# Side-chain swaps in a minibinder against Dps

The target is the DNA starvation/stationary phase protection protein Dps from an uncultured Tateyamaria species.

Target sequence: MPKRFVPPNDDVCEVLQQRLYDLIDLASHAKQVHWTVQGREFLALHQFFDNVNAELNEHADIVAERIAALGGQVKGTIQAAAKDSHLPDYPLDVSSAPKHIEAFSSSIFQLKMLVRASAKLVADLNDNGSADLLSELSRKIDEISWMVGAQMEPKTREAT

Starting design, an 80-residue minibinder: MFEEFFRIVLKKLAELFRKNKGNKELREFLIRLIVQFEEAIKKNDKESLEKLKEKIKEEAKKRNYESIEELIEELYSSLD

Structure prediction before any mutation:
């Protein structure tokens, strides 16, 4: 790495790094749904969650490059993310669409909340550029969360 | 109205965040506190904030986060 004069904002880089771990982890949850979902809506959900994975990888790239632009060291391996992600563990024994949608909704809800809080924190740490990045990410996560929730069927019909 | 309280909370949590470089677990706990305070304040009632106070104190005590316990007492005394 070339030597940099500008003092890095280590606090902001650490916040961004935590969200990078979470994004890498969530992208893997989307692939798990993509590979293992079963049911009448298989074809649509299979493609939808592959697209979600691709979008989450693009967001991870944006966050990682911001860390680098701030002079931070990016840690983006599966081993690093597995150690430090704050998302709930994704169940590996699920195949039905409703259970996958419920599990993924839980994971993305956690990320949504952490990204929003991180945006507020980095703004108070005097990095409005990173706060704007995280606010935009928050809106993108909201869109994915909404689309995932829209896949969920209404509660079962009442028994007669 | 609790919006001013949230501004104070955010400033104090950011300050504690800065003071604890190298303690990744504590720093993430502080970020999660921002989430919890924002949600409680959105309900706009004192009972939700008092319930949150007790929850945070219990969690901080379990983790031996004395700085959090002290901060929580300071923050809530300012609500007087």
């Amino acid at each position: 790495m070339p030597k940099r004069f500008v003092p890095p904002n280590d606090d902001v880089c650490e916040v961004l790094q935590q969200r990078l771990y979470d994004l890498i982890d969530l992208a893997s949850h989307a692939k798990q749904v993509h590979w293992t979902v079963q049911g009448r809506e298989f074809l649509a959900l299979h493609q939808f969650f592959d697209n979600v994975n691709a979008e989450l990888n693009e967001h991870a790239d944006i966050v990682a490059e911001r860390i680098a632009a701030l002079g931070g060291q990016v840690k983006g391996t599966i081993q690093a993310a597995a150690k430090d992600s704050h998302l709930p563990d994704y169940p590996l024994d699920v195949s039905s669409a409703p259970k996958h949608i419920e599990a993924f909704s839980s994971s993305i809800f956690q990320l949504k909340m952490l990204v929003r809080a991180s945006a507020k924190l980095v703004a108070d740490l005097n990095d409005n550029g990173s706060a704007d990045l995280l606010s935009e990410l928050s809106r993108k996560i909201d869109e994915i969360s909404w689309m995932v929730g829209a896949q969920m069927e209404p509660k079962t019909r009442e028994a007669t | 109205m609790f919006e001013e309280f949230f501004r104070i909370v955010l400033k104090k949590l950011a300050e504690l965040f800065r003071k604890n470089k190298g303690n990744k677990e504590l720093r993430e706990f502080l970020i999660r506190l921002i989430v919890q305070f924002e949600e409680a304040i959105k309900k706009n009632d004192k009972e939700s904030l008092e319930k949150l106070k007790e929850k945070i104190k219990e969690e901080a005590k379990k983790r031996n986060y004395e700085s959090i316990e002290e901060l929580i007492e300071e923050l809530y005394s300012s609500l007087d």

The site is mostly helical. Target V15, M113, L114, A117, L121 and L125 offer nonpolar surface, accompanied by acidic D10, D11, E14, D84 and D124, basic R19, R116 and K120, and polar Q18 and H86. The binder meets it mainly with its first two helices. Below, residues belong to the binder unless assigned to the target.

All structures and binding effects described here are computed, not measured. Each design is made from the running best and compared with it.

## Design 1: A to G at position 14, E to V at position 28

Glycine replaces A14, which rests against target D124. Valine replaces E28, which touches target Q18 and H86 and forms a salt bridge with target R19.

The pair seems to diminish predicted affinity sharply, and no reliable complex emerges. Glycine may loosen helix 1, while valine cannot pair with arginine; either could be responsible. The starting design remains the running best.

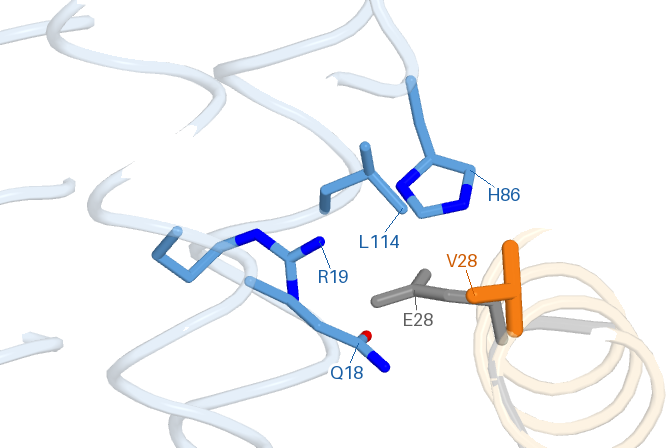
E to V at position 28 beside target Q18, R19, H86 and L114, with the old side chain gray, the new one orange and target residues blue. The close-ups each come from a single predicted structure, whose polar contacts are dashed; the discussion ignores those that don't recur across predictions.

## Design 2: K to Y at position 11, R to M at position 32

Tyrosine replaces K11, which grazes target D124, and methionine replaces R32, which grazes target H86 and L114.

With these swaps, predicted binding holds steady. Y11 remains marginal, and M32 settles against target L114. Neither original charge appears essential, and neither swap is kept.

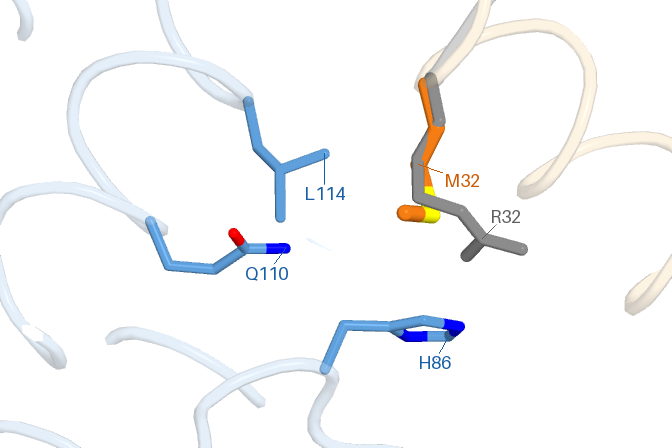
R to M at position 32 beside target H86, Q110 and L114.

## Design 3: F to Y at position 17, D to N at position 80

F17, lying against target D11, V15, L121 and L125, gains a hydroxyl. The terminal D80, which has no lasting target contact, becomes an amide.

There is reason to expect that these swaps make binding stronger. Y17 keeps the same neighbors, R18 gains a hydrogen bond to the backbone of target D124, and K21 loses its salt bridge with target D11. Tyrosine may suit a spot where nonpolar surface meets an acid, although the distant swap could also contribute. This design becomes the running best.

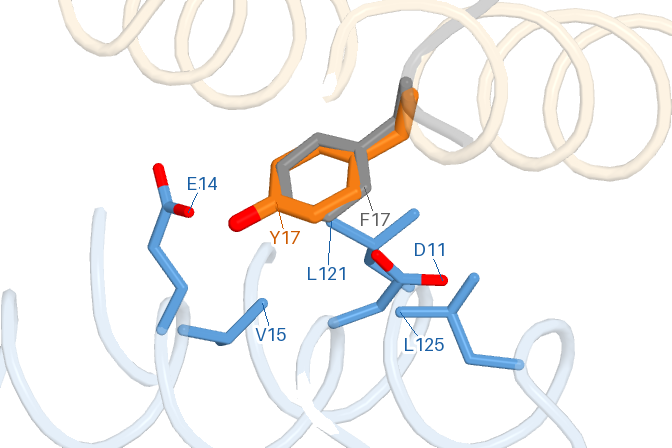
F to Y at position 17 beside target D11, E14, V15, L121 and L125.

## Design 4: A to L at position 14, Y to F at position 17

A14, against target D124, grows to leucine. Y17, against target D11, V15, L121 and L125, returns to phenylalanine.

The combination seems to diminish modelled affinity greatly and is dropped. L14 reaches target L121 and L125 as well as D124, but F17 loses target L125 and R18 loses its backbone hydrogen bond. The larger leucine may crowd its neighbors out of position.

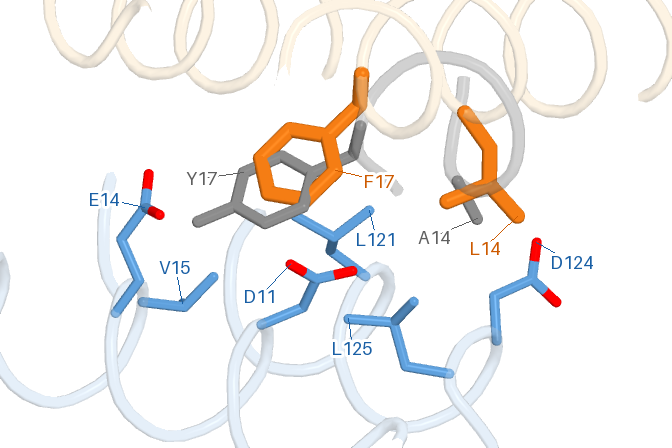
A to L at position 14 and Y to F at position 17 beside target D11, E14, V15, L121, D124 and L125.

## Design 5: R to K at position 7, L to V at position 10

Lysine replaces R7, which brushes target D124, and valine replaces L10, which leans on target K120.

With both swaps, computed binding is about the same. K7 makes no lasting contact, while V10 touches target K120 and D124, so a shorter nonpolar side chain appears adequate. The running best is unchanged.

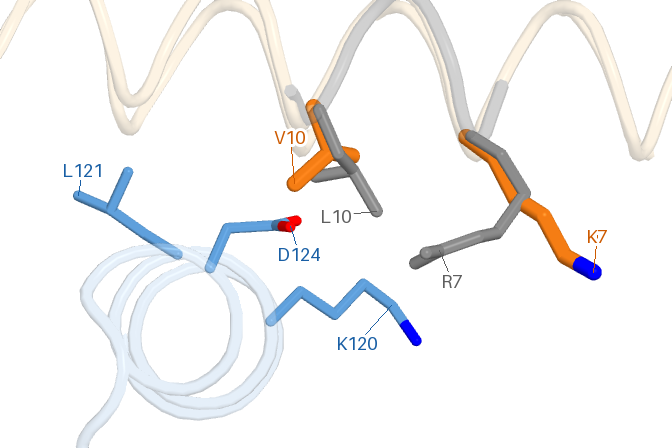
R to K at position 7 and L to V at position 10 beside target K120, L121 and D124.

## Design 6: L to F at position 10, E to I at position 38

Phenylalanine replaces L10, which contacts target K120. Isoleucine replaces E38, which lies along that same lysine and pairs with its charge.

There is reason to expect much weaker binding, and the binder cannot be placed with confidence. Isoleucine removes an acid from a basic patch, and the ring may be too bulky at position 10. Both swaps are discarded.

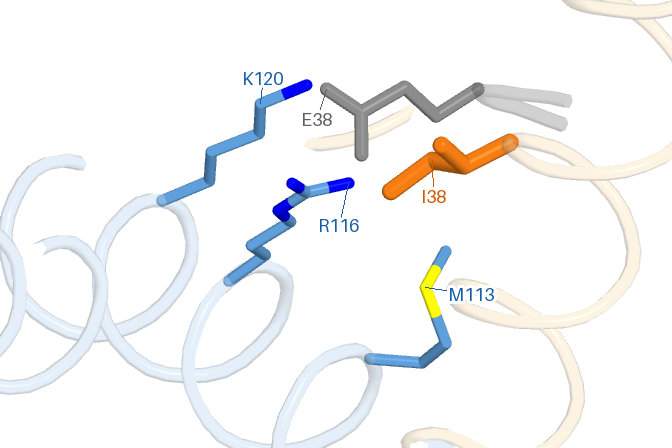
E to I at position 38 beside target M113, R116 and K120.

## Design 7: F to V at position 6, E to F at position 28

Valine replaces F6, which rests on target K120. Phenylalanine replaces E28, the partner of target Q18, R19 and H86.

These swaps seem to diminish predicted affinity and are not kept. V6 no longer holds the target, and F28 contacts target H86 and L114 but gives up Q18 and the R19 salt bridge. The new nonpolar contact apparently does not repay the combined losses.

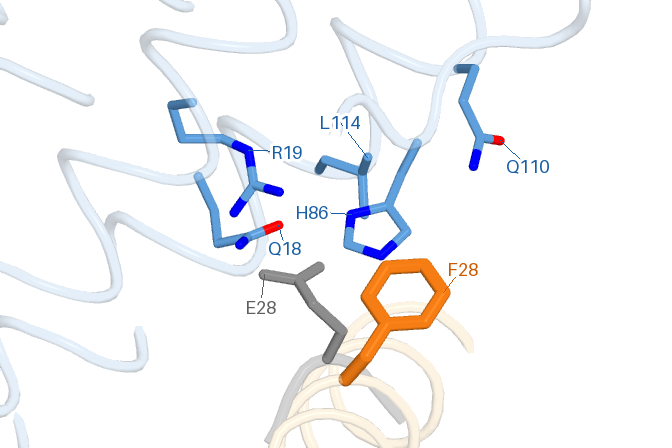
E to F at position 28 beside target Q18, R19, H86, Q110 and L114.

## Design 8: L to I at position 10, R to N at position 27

Isoleucine replaces L10, against target K120. Asparagine replaces R27, which forms salt bridges with target D11 and E14.

With this pair, modelled binding weakens greatly. I10 still touches target K120, whereas N27 offers only a hydrogen bond to target E14. Losing the long, positive side chain is the likelier cause. The running best stands.

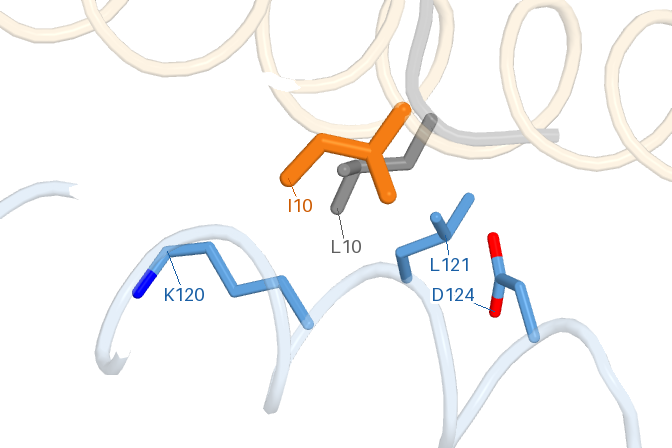
L to I at position 10 beside target K120, L121 and D124.

## Design 9: I to M at position 31, E to Y at position 39

Methionine replaces I31, which sits on target L121, and tyrosine replaces E39, which touches target M113.

There is reason to expect that these swaps make binding far weaker. M31 spreads over target A117, S118 and L121, but Y39 loses hold of the target and E28 parts from target Q18 and R19. The longer methionine may shift helix 2. Neither swap is retained.

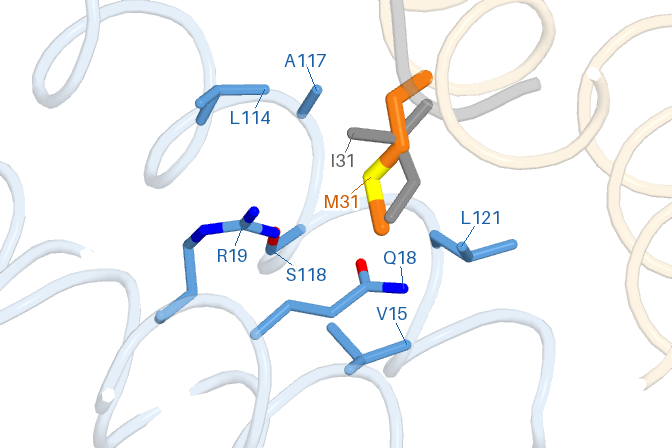
I to M at position 31 beside target V15, Q18, R19, L114, A117, S118 and L121.

## Design 10: K to Y at position 24, R to H at position 27

Tyrosine replaces K24, which pairs with target D84 while lying near the like charge of target K75. Histidine replaces R27, the partner of target D11 and E14.

The swaps seem to diminish computed affinity severely, leaving no dependable binding arrangement. Histidine is short and mostly neutral, so both positions probably lose their attraction to the target's acids. The design is set aside.

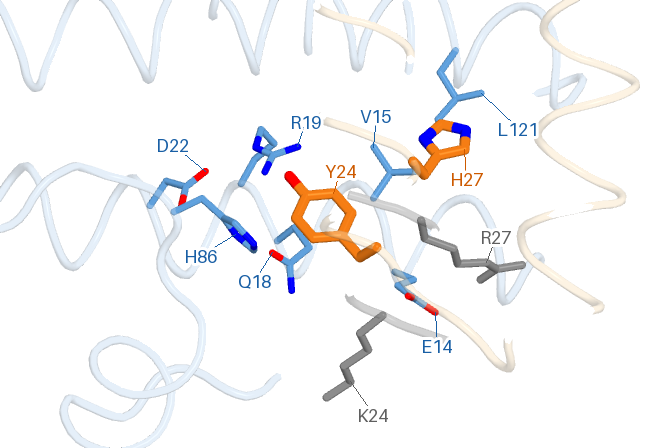
K to Y at position 24 and R to H at position 27, overlaid on the earlier pose, beside target E14, V15, Q18, R19, D22, H86 and L121.

## Design 11: L to F at position 13, E to D at position 38

Phenylalanine replaces L13, which makes no lasting target contact. The shorter aspartate replaces E38, which pairs with target K120.

With these swaps, predicted binding improves. D38 forms a salt bridge with target R116 instead, F13 grazes target L121, and I31 gains contact with target V15. The acid may be better placed, or the ring may help seat the helices. Both swaps enter the new running best.

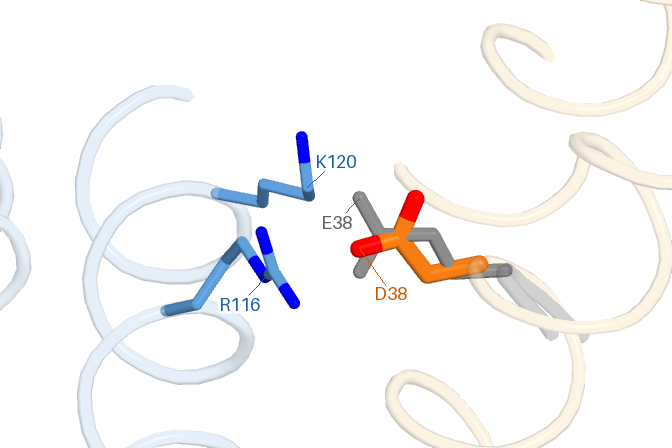
E to D at position 38 beside target R116 and K120.

## Design 12: R to N at position 18, R to S at position 32

Asparagine replaces R18, which touches target L125 and hydrogen-bonds to the backbone of target D124. Serine replaces R32, which in the running best lies against target H86 and hydrogen-bonds to its backbone.

There is reason to expect far weaker binding. N18 only brushes target D11 and L125, and S32 has no lasting contact. Both side chains are probably too short to reach their former partners, and neither is kept.

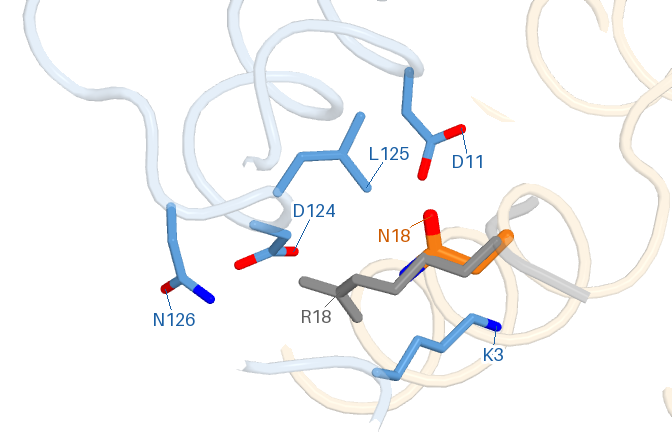
R to N at position 18 beside target K3, D11, D124, L125 and N126.

## Design 13: R to K at position 7, L to V at position 10

This pair returns on the updated running best, where R7 has no lasting target contact and L10 meets target K120.

The swaps seem to leave predicted affinity intact. K7 grazes target D124 and V10 retains target K120, again suggesting tolerance for these conservative changes. They are not carried forward.

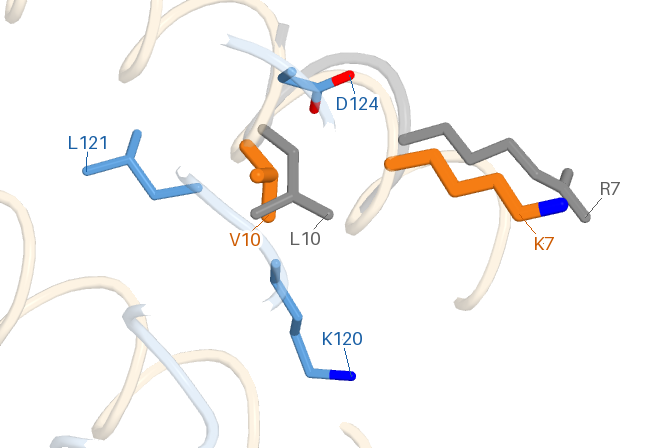
R to K at position 7 and L to V at position 10 beside target K120, L121 and D124.

## Design 14: I to L at position 8, R to Q at position 32

Leucine replaces I8, which does not engage the target. Glutamine replaces R32, the hydrogen-bond donor to the backbone of target H86.

With these swaps, modelled binding holds steady. L8 stays out of contact, and Q32 only skims target H86 and L114, so the hydrogen bond appears dispensable. The running best stays.

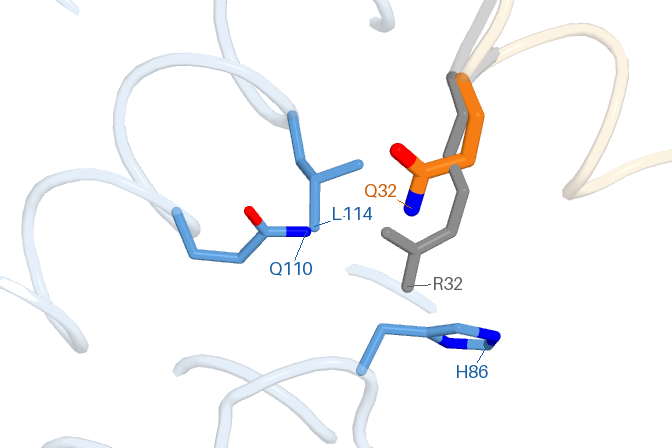
R to Q at position 32 beside target H86, Q110 and L114.

## Design 15: M to G at position 1, L to V at position 10

Glycine replaces M1, which has no lasting target contact, and valine replaces L10, against target K120.

There is reason to expect that binding is neither stronger nor weaker. G1 remains uninvolved and V10 preserves the lysine contact, which may be all this position needs to supply. Neither swap is adopted.

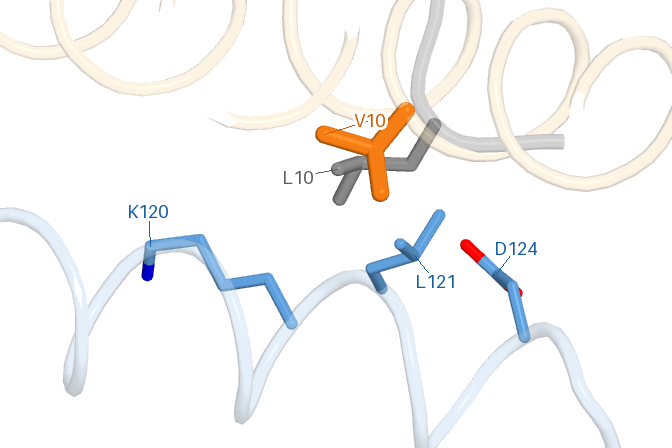
L to V at position 10 beside target K120, L121 and D124.

## Design 16: R to K at position 18, E to I at position 69

Lysine replaces R18, which meets target L125 and the backbone of target D124. Isoleucine replaces E69, on helix 4 outside the interface.

The pair seems to leave computed affinity intact. I69 makes no lasting contact, and K18 loses the hydrogen bond but still lies along target L125. Length and perhaps charge may therefore matter more than that bond. The running best is unchanged.

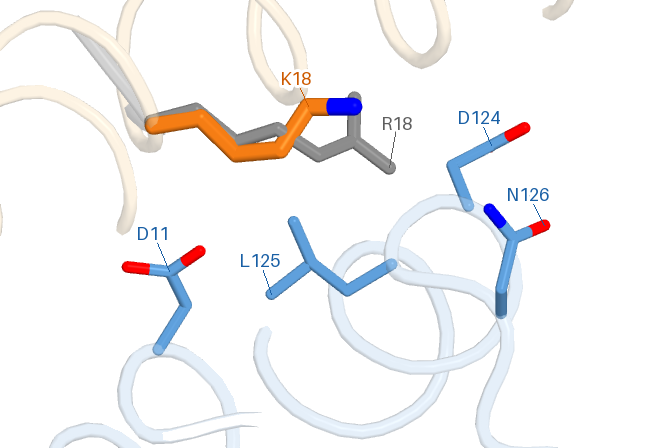
R to K at position 18 beside target D11, D124, L125 and N126.

## Design 17: A to R at position 14, I to P at position 31

Arginine replaces A14, against target D124, and proline replaces I31, against target V15 and L121.

With these swaps, predicted binding weakens drastically, and no credible complex forms. Proline probably disrupts helix 2, and arginine may not fit at position 14 despite the nearby acid. Both are rejected.

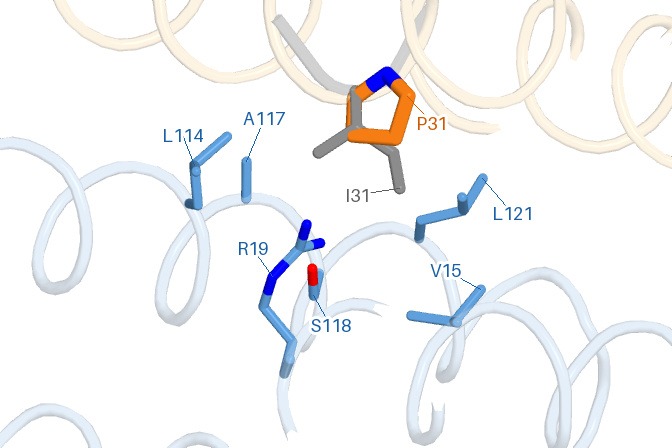
I to P at position 31, overlaid on the earlier pose, beside target V15, R19, L114, A117, S118 and L121.

## Design 18: R to Q at position 27, V to A at position 35

Glutamine replaces R27, which bridges target D11 and E14. Alanine replaces V35, which covers target M113 and L114.

There is reason to expect that the pair makes binding much weaker. Q27 manages only a hydrogen bond to target E14, and A35 keeps target M113 but loses L114. As with asparagine and histidine at position 27, lost charge is a plausible cause, though reduced packing may contribute. The design is dropped.

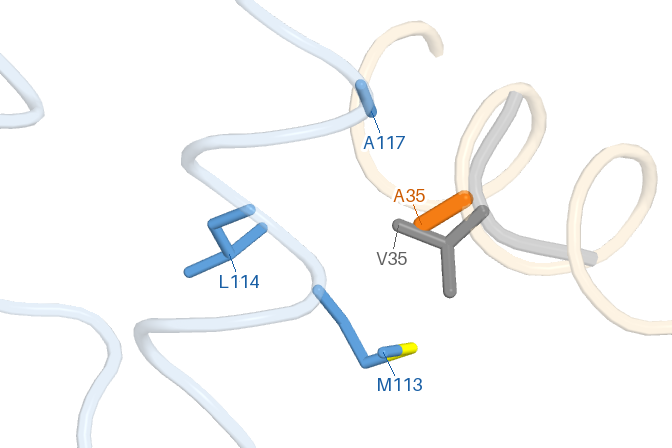
V to A at position 35 beside target M113, L114 and A117.

## Design 19: F to Y at position 13, D to V at position 38

Tyrosine replaces F13, which grazes target L121. Valine replaces D38, the salt-bridge partner of target R116.

These swaps seem to diminish modelled affinity greatly, and the binder's placement becomes uncertain. Valine, like isoleucine earlier, leaves the basic patch without this acid, and the added hydroxyl may also fit poorly. Neither swap is kept.

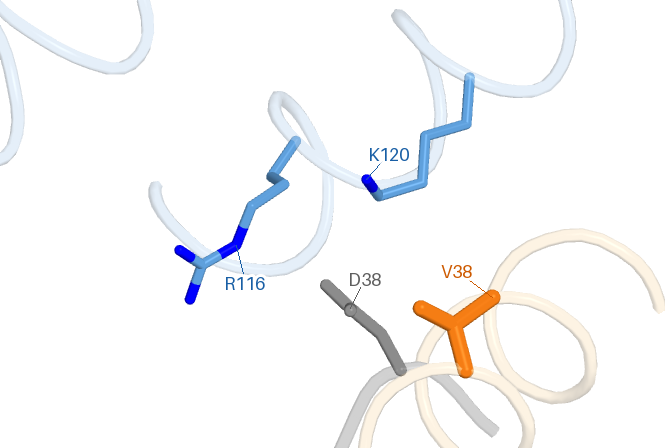
D to V at position 38, overlaid on the earlier pose, beside target R116 and K120.

## The final design

Design 11 is the overall best, with a confidently modelled interface and stronger predicted binding than the start. It carries L to F at position 13, F to Y at position 17, E to D at position 38 and D to N at position 80.

Final sequence: MFEEFFRIVLKKFAELYRKNKGNKELREFLIRLIVQFDEAIKKNDKESLEKLKEKIKEEAKKRNYESIEELIEELYSSLN

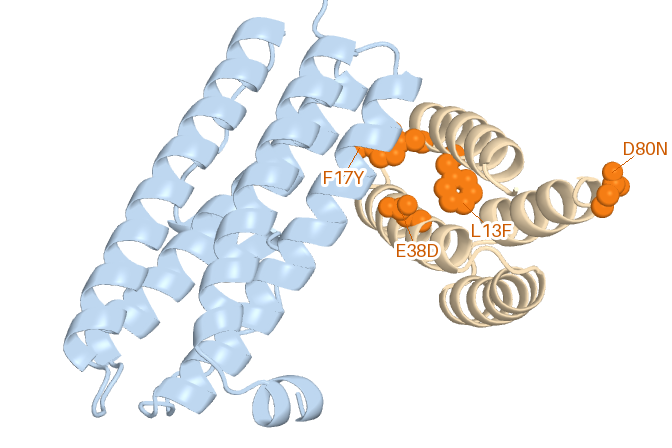
The final complex, with the target pale blue, the binder pale orange and side chains that differ from the start as orange spheres.

## What the target wants from a binder

Because the swaps come in pairs, single-position preferences are inferences. The predictions favor a nonpolar center, with Y17, I31, I34 and V35 covering target V15, M113, L114, A117, L121 and L125. F13 lies at its margin, F6 and a leucine or valine at position 10 rest on target K120, and a small alanine suits position 14.

Around this center they favor complementary charges: R27 for target D11 and E14, K24 for target D84, E28 for target R19, and an acid at position 38 for the basic patch of target R116 and K120. Position 18 accepts a long arginine or lysine along target L125, and position 32 tolerates methionine or glutamine.

The predictions disfavor neutral replacements at positions 27, 28 and 38, bulk or glycine at position 14, methionine or proline at position 31, and shortening positions 18 and 32 together. New nonpolar contacts bring no predicted gain in designs that also sacrifice the surrounding charge pairs.